Interviewer: Which surface does the binder cover? The target is a LIM zinc-binding domain-containing protein from Thermoproteaceae, possibly just one domain of it.

Target sequence: MFDRVKSLCVKKLMPIKCPYCGSAVIEAVKSWDMPKMGYHVTHYRCKTCGGLFNHYVGRGREFVLRVGLRKKTSA

Starting binder, a 79-residue minibinder: SDIGDISPEELDIYSEALIEAAENGPPDVVKLMKESLARILRHALKNGSPRMRRRARRNLRKLVRKFPDYEGFRELLAS

Predicted complex (target, then binder):
């Protein structure tokens, strides 16, 4: 849940965490823009559990979507 | 057991994000998004509230039109 205002925080859109395991140890794999919806999207891999997810930021919103469950493969 | 509770609004967002990603996003990510959304929709259709089930079927009909060659959506709609 977001608190009240993010403008005072210089737009740091909060620590991104793996939606599967909660780890902050994540790696950006690639990114692109979604001009129709107004988001910038980054595809992440969690280095702890291997989960794949997308992070979306735009239009004053920020959220993640799970886009695949990787098995617990270590690199 | 990793589906989690998704709201009807979040389901709409996921569907639209997939549709636009298919137009200009990385193909490997699009494939992953299709697979994940199909699992979410299957769970929603089986276990969701009446509101969630209606939203899931509405989104599923749209997804079958947009991705007619992806059997994961067609199979869910036919079941």
């Amino acid at each position: 849940m977001f608190d009240r205002v993010k403008s005072l925080c210089v737009k740091k859109l909060m620590p991104i965490k793996c939606p599967y395991c909660g780890s902050a140890v994540i790696e950006a794999v690639k990114s692109w823009d979604m001009p129709k919806m107004g988001y910038h999207v980054t595809h992440y891999r969690c280095k702890t559990c291997g989960g794949l997810f997308n992070h979306y930021v735009g239009r004053g919103r920020e959220f993640v979507l799970r886009v695949g469950l990787r098995k617990k493969t270590s690199a | 057991s990793d589906i989690g509770d998704i709201s009807p609004e979040e389901l709409d967002i996921y569907s639209e994000a997939l549709i636009e990603a298919a137009e200009n996003g990385p193909p490997d990510v699009v494939k992953l998004m299709k697979e994940s959304l199909a699992r979410i929709l299957r769970h929603a259709l089986k276990n969701g509230s009446p509101r969630m089930r209606r939203r899931a079927r509405r989104n599923l009909r749209k997804l079958v039109r947009k991705f007619p060659d992806y059997e994961g959506f067609r199979e869910l709609l036919a079941s």

Designer: Two binder helices lie across strands and loops of the target. That surface offers aromatic and aliphatic side chains, including W32, M34, M37, Y56 and V67, bordered by basic K30, K36 and R66. Every structure and outcome here is predicted, and none is measured. Each trial is compared with the best design so far, the reference.

Interviewer: The first trial changes E to W at position 20, P to V at 26 and M to I at 33. What happens?

Designer: The predicted effect is strongly negative. Binder E20, in helix 1, had hydrogen-bonded to the backbone of target K36 and M37, while loop residue P26 lay against K30 and W32, and M33, in helix 2, against V67. The variant has no reliable placement, and no single mutation can be blamed.

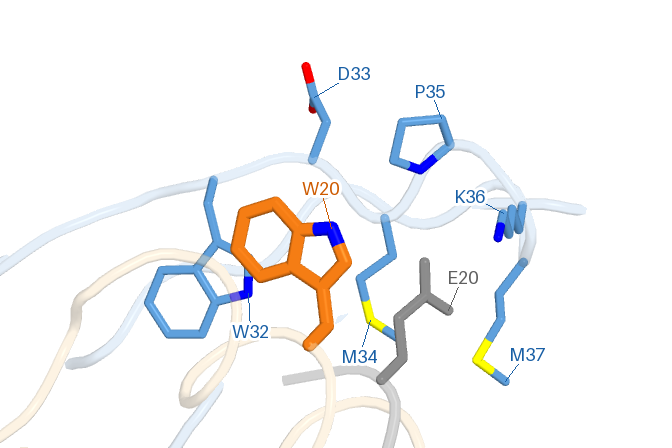
E to W at position 20 near target M34, K36 and M37, with the old side chain gray, the new one orange and target residues blue. Here and below, any dashes link polar atoms that lie close in one sampled model; some don't hold up in repeat predictions, and the text doesn't count them.

Interviewer: What about E to R at position 16 with D to V at 28?

Designer: The pair is predicted to be advantageous and becomes the reference. Binder R16 rests on target M37, as the glutamate did. V28, in helix 2, gives up a salt bridge to target K30, so the contacts don't explain the gain.

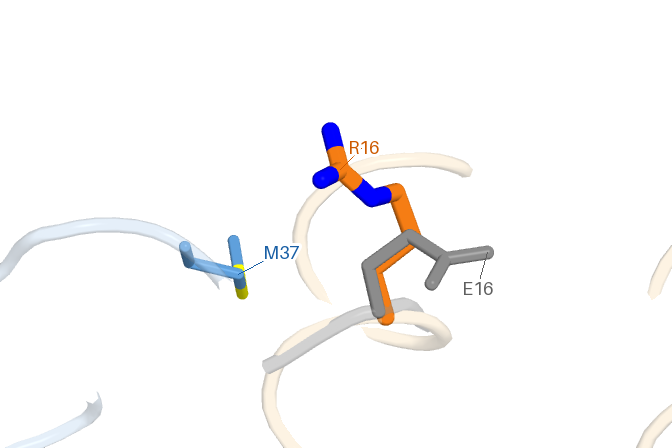
E to R at position 16, beside target M37.

Interviewer: And Y to R at position 14 with K to A at 66?

Designer: The modelled interaction gets stronger, and both are kept. Binder R14, in helix 1, retains the tyrosine's packing on target L65 and hydrogen bond to the R66 backbone. Binder position 66 makes no lasting contact either way. Binder E10 gains contact with L65 while I3 loses a hydrogen bond, leaving the cause unclear.

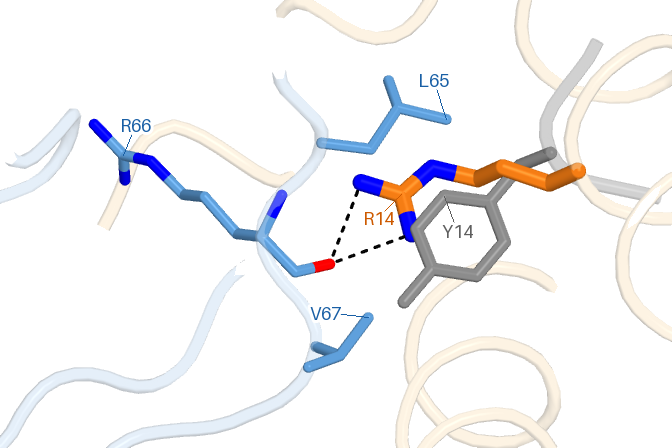
Y to R at position 14, with target L65, R66 and V67.

Interviewer: Next come I to R at position 13 and E to Q at 20.

Designer: They are computed to be very unfavorable, with no dependable binding arrangement. Binder I13 had offered a hydrophobic partner to target F63. Glutamine keeps E20's shape but lacks its charge, which may weaken the bonds to the target backbone. Either mutation could be responsible.

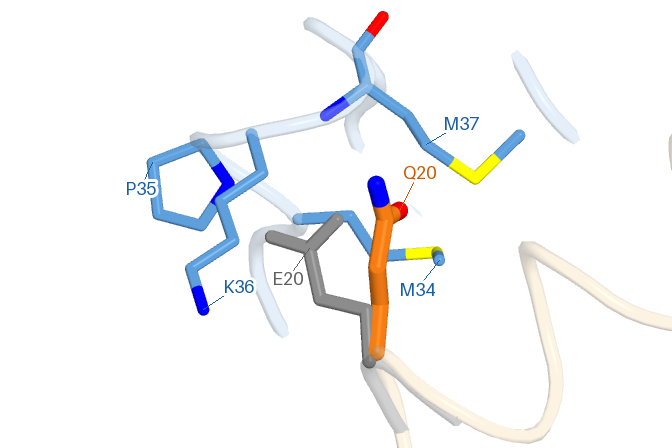
E to Q at position 20, overlaid on the earlier pose near target K36 and M37.

Interviewer: How do E to K at position 20 and L to E at 32 fare?

Designer: The modelled interaction gets much weaker, and the binder's position becomes uncertain. Lysine cannot accept hydrogen bonds as E20 does, and it may repel target K36. Meanwhile, a charge replaces the helix 2 leucine that met target L52.

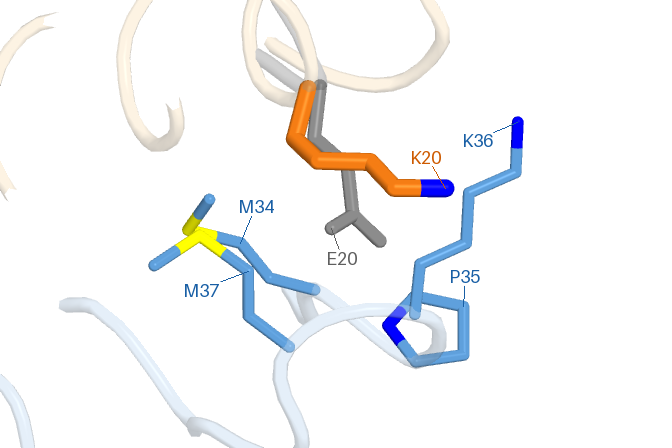
E to K at position 20, overlaid on the earlier pose near target K36 and M37.

Interviewer: Suppose we take E to S at position 10 and M to L at 33.

Designer: That is predicted to be highly damaging. Binder S10 loses the contact with target L65. L33 packs against V67, where methionine only grazed N54, Y56 and V67, and binder S36 gains a hydrogen bond. These contacts don't account for so large a drop.

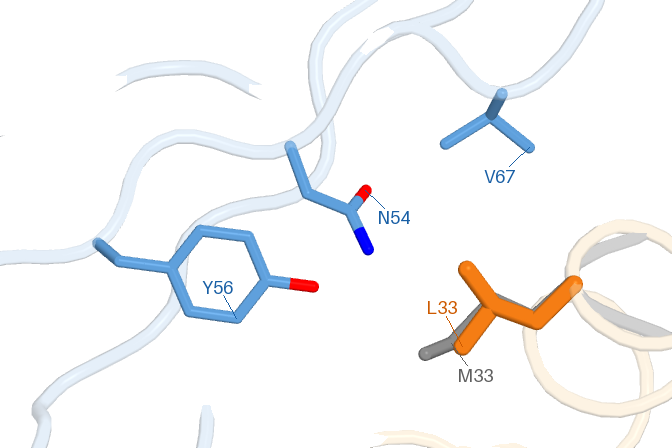
M to L at position 33, facing target N54, Y56 and V67.

Interviewer: What follows from D to L at position 2 and E to I at 20?

Designer: A large negative effect is predicted, without a trustworthy pose. Binder D2, in the opening loop, had formed a salt bridge with target R66. Hydrophobic side chains can supply neither that nor E20's hydrogen bonds.

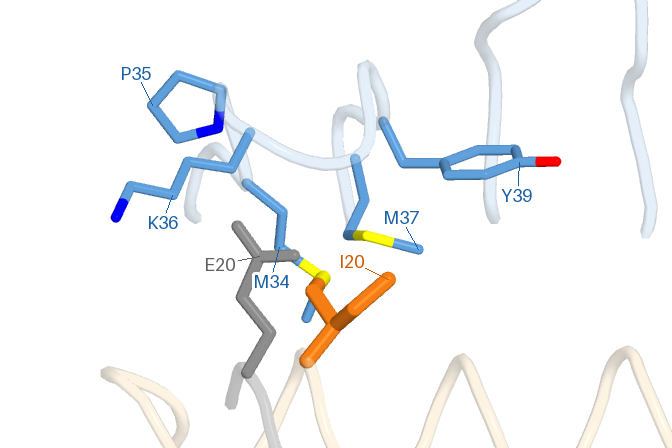
E to I at position 20, near target M34, K36 and M37.

Interviewer: Now R to Q at position 14, R to M at 16 and E to W at 20?

Designer: This trio is computed to be strongly unfavorable, and its placement is unresolved. The binder's arginines had touched target L65, R66 and M37. Losing E20 recurs among the setbacks, which makes it a suspect, though it never changes alone.

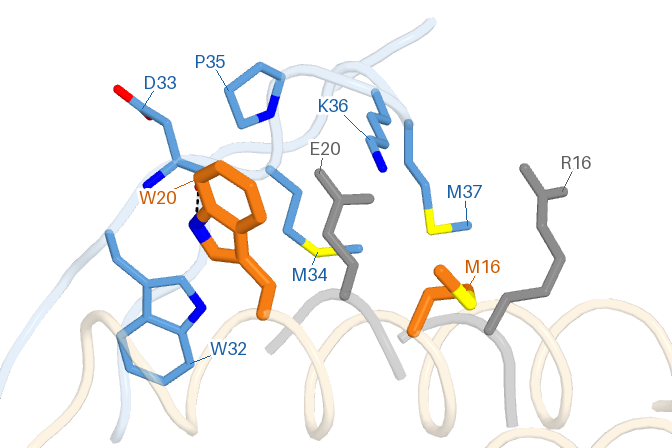
E to W at position 20 and R to M at 16, near target M34, K36 and M37.

Interviewer: How about D to E at position 2, A to L at 17 and S to H at 36?

Designer: The predicted effect is positive, giving a new reference. In helix 1, binder A17 touched only target M34, whereas leucine reaches M34, M37, Y39 and Y56, plausibly filling a hydrophobic hollow. E2 keeps the salt bridge to R66, and H36, in helix 2, covers G68 as well as V67. The three share the credit, and the gain comes despite lost contacts at binder E10 and I13.

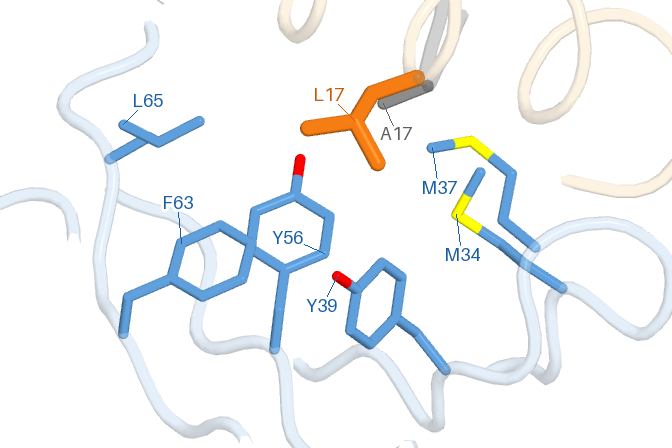
A to L at position 17, among target M34, M37, Y39 and Y56.

Interviewer: What do N to T at position 24 and V to T at 29 do?

Designer: The modelled interaction gets weaker. In the binder's loop, T24 keeps the hydrogen bond to target D33's backbone and adds one to W32. T29 still meets W32 and H43, but its hydroxyl may suit those rings less than valine's methyl group.

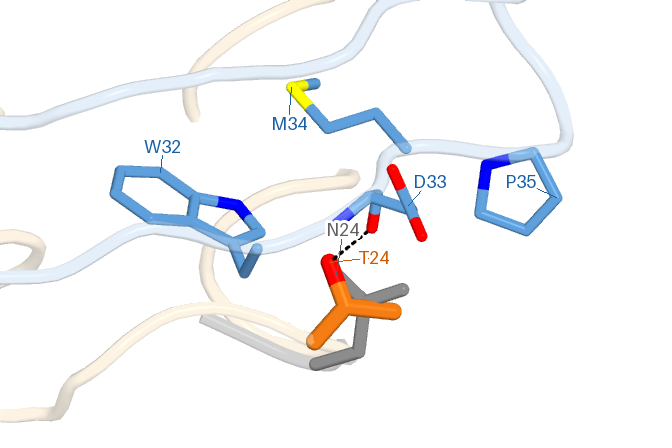
N to T at position 24, near target W32 and D33.

Interviewer: And R to K at position 16 with M to H at 33?

Designer: Together they are predicted to be severely damaging. Binder K16 still touches target M37, and H33 still touches V67, so the contacts offer no explanation. Perhaps a rigid, polar ring fits poorly where methionine could flex.

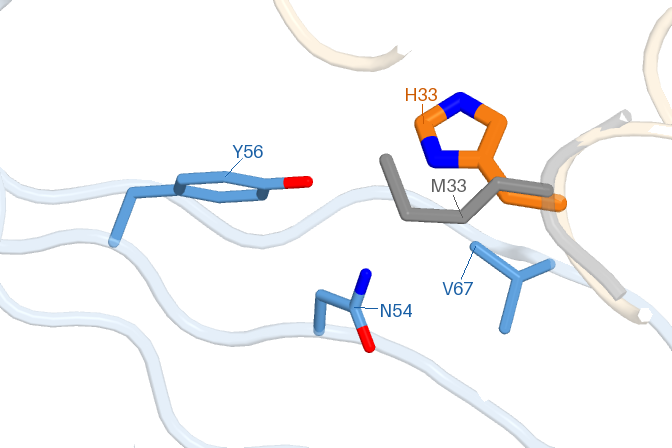
M to H at position 33, facing target N54, Y56 and V67.

Interviewer: Then there is E to D at position 2 with H to R at 36.

Designer: These are predicted to be tolerated, leaving the reference unchanged. Binder R36 adds hydrogen bonds to target Y20 and the G68 backbone, and L32 gains contacts too. However, R36 approaches the like-charged target R66, and D2 loses the salt bridge, so gains and losses may cancel.

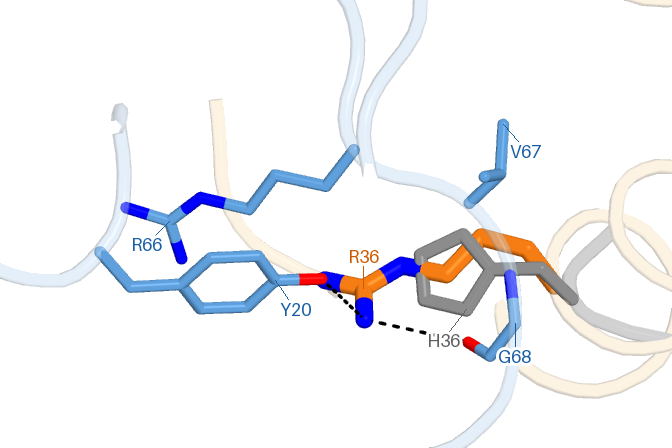
H to R at position 36, with target Y20, R66, V67 and G68.

Interviewer: What of L to I at position 17 and H to Q at 36?

Designer: The predicted effect is neutral, so the reference stays. Binder I17 trades target Y39 for F63 but keeps M34, M37 and Y56, apparently filling the hollow comparably. Q36 preserves histidine's contacts and hydrogen-bonds to the G68 backbone.

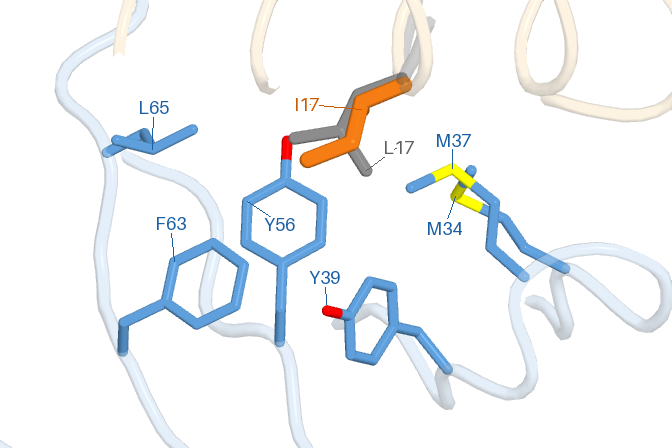
L to I at position 17, among target M34, M37, Y56 and F63.

Interviewer: Consider E to D at position 2 with E to P at 71.

Designer: The modelled interaction is about the same, and neither is adopted. Here the shorter acid keeps the salt bridge to target R66. Binder position 71, in helix 4, has no persistent target contact with either residue.

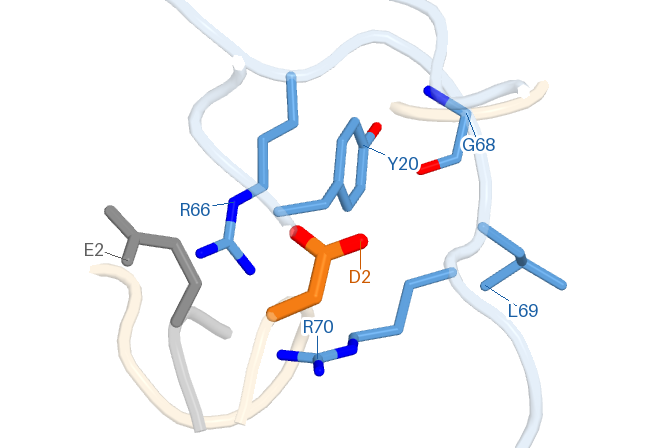
E to D at position 2, near target R66.

Interviewer: And E to V at position 2 with R to M at 16?

Designer: Little change is computed, and the reference stands. Binder V2 touches target R66 without a salt bridge, suggesting that bridge is dispensable. M16 lies against M37, as arginine did.

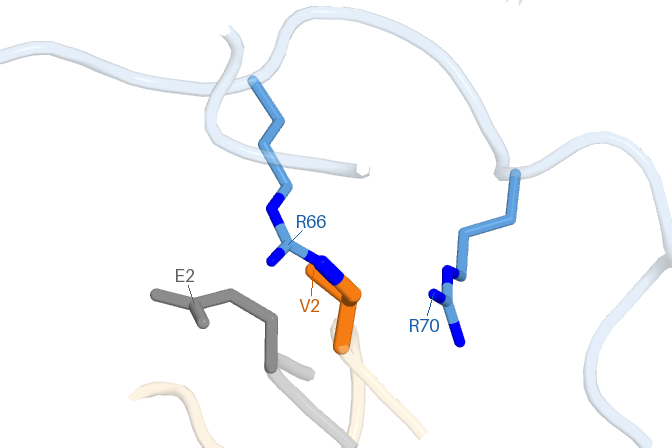
E to V at position 2, near target R66 and R70.

Interviewer: What happens with L to E at position 17 and L to F at 32?

Designer: The predicted effect is sharply negative, with no convincing pose. Burying a charge among the target's methionines and tyrosines is probably costly, although the bulkier F32 might also crowd target L52.

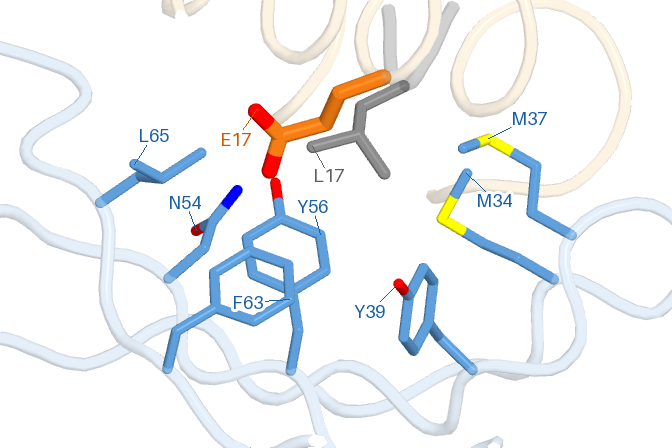
L to E at position 17, overlaid on the earlier pose among target M34, M37, Y39 and Y56.

Interviewer: How about R to Y at position 16, E to I at 20 and E to W at 23?

Designer: The modelled interaction gets far weaker. Binder Y16 retains target M37, but I20 packs on M34 and M37 without the backbone hydrogen bonds. W23 only brushes K36, where glutamate formed a salt bridge, and binder L17 and R39 each lose a contact. Added hydrophobic bulk seems a poor substitute for these acids.

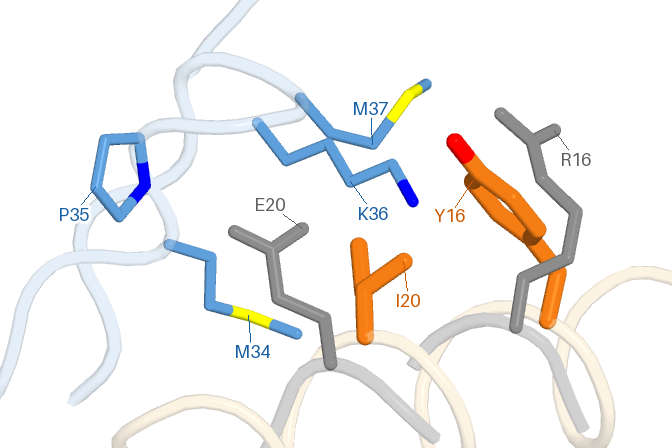
E to I at position 20 and R to Y at 16, near target M34, K36 and M37.

Interviewer: And L to A at position 17 with G to P at 25?

Designer: They are computed to be highly unfavorable. Binder A17 reaches only target M34, probably leaving the hollow underfilled. P25 packs against W32, but neighboring N24 loses its hydrogen bond to D33, perhaps because proline constrains the loop.

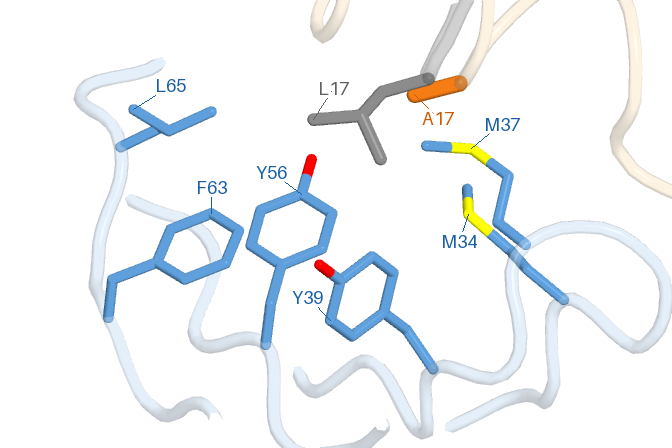
L to A at position 17, among target M34, M37, Y39 and Y56.

Interviewer: Which design comes out best?

Designer: The one combining E2, R14, R16, L17, V28, H36 and A66. It is predicted to be far better than the start, with a confidently modelled interface.

Final sequence: SEIGDISPEELDIRSRLLIEAAENGPPVVVKLMKEHLARILRHALKNGSPRMRRRARRNLRKLVRAFPDYEGFRELLAS

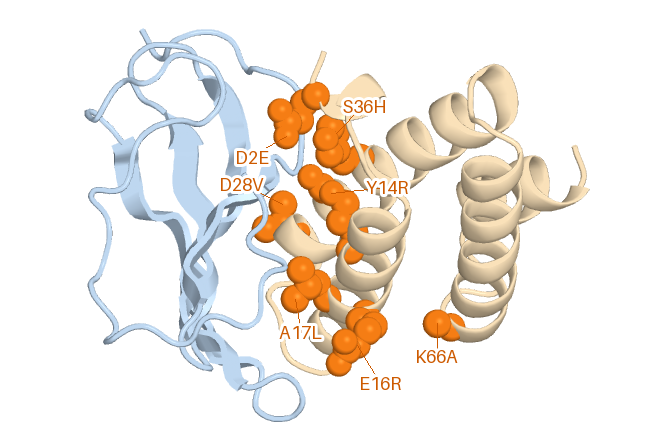
The final complex, with the target pale blue, the binder pale orange and side chains that differ from the start as orange spheres.

Interviewer: So what does this target want from a binder?

Designer: The predictions favor leucine or isoleucine at binder position 17, against target M34, M37 and Y56. They favor glutamate at 20, bonding to the K36 and M37 backbone, with E23 nearby to pair with K36. Helix 2 does best with hydrophobic V29, L32 and M33, facing target W32, L52 and V67, while R14 and N24 supply further hydrogen bonds to the backbone. Positions 2, 16 and 36 allow some variety.

Because mutations came in groups, the warnings are inferences: avoid replacing E20, shrinking or charging position 17, altering L32 or M33, and putting proline at 25.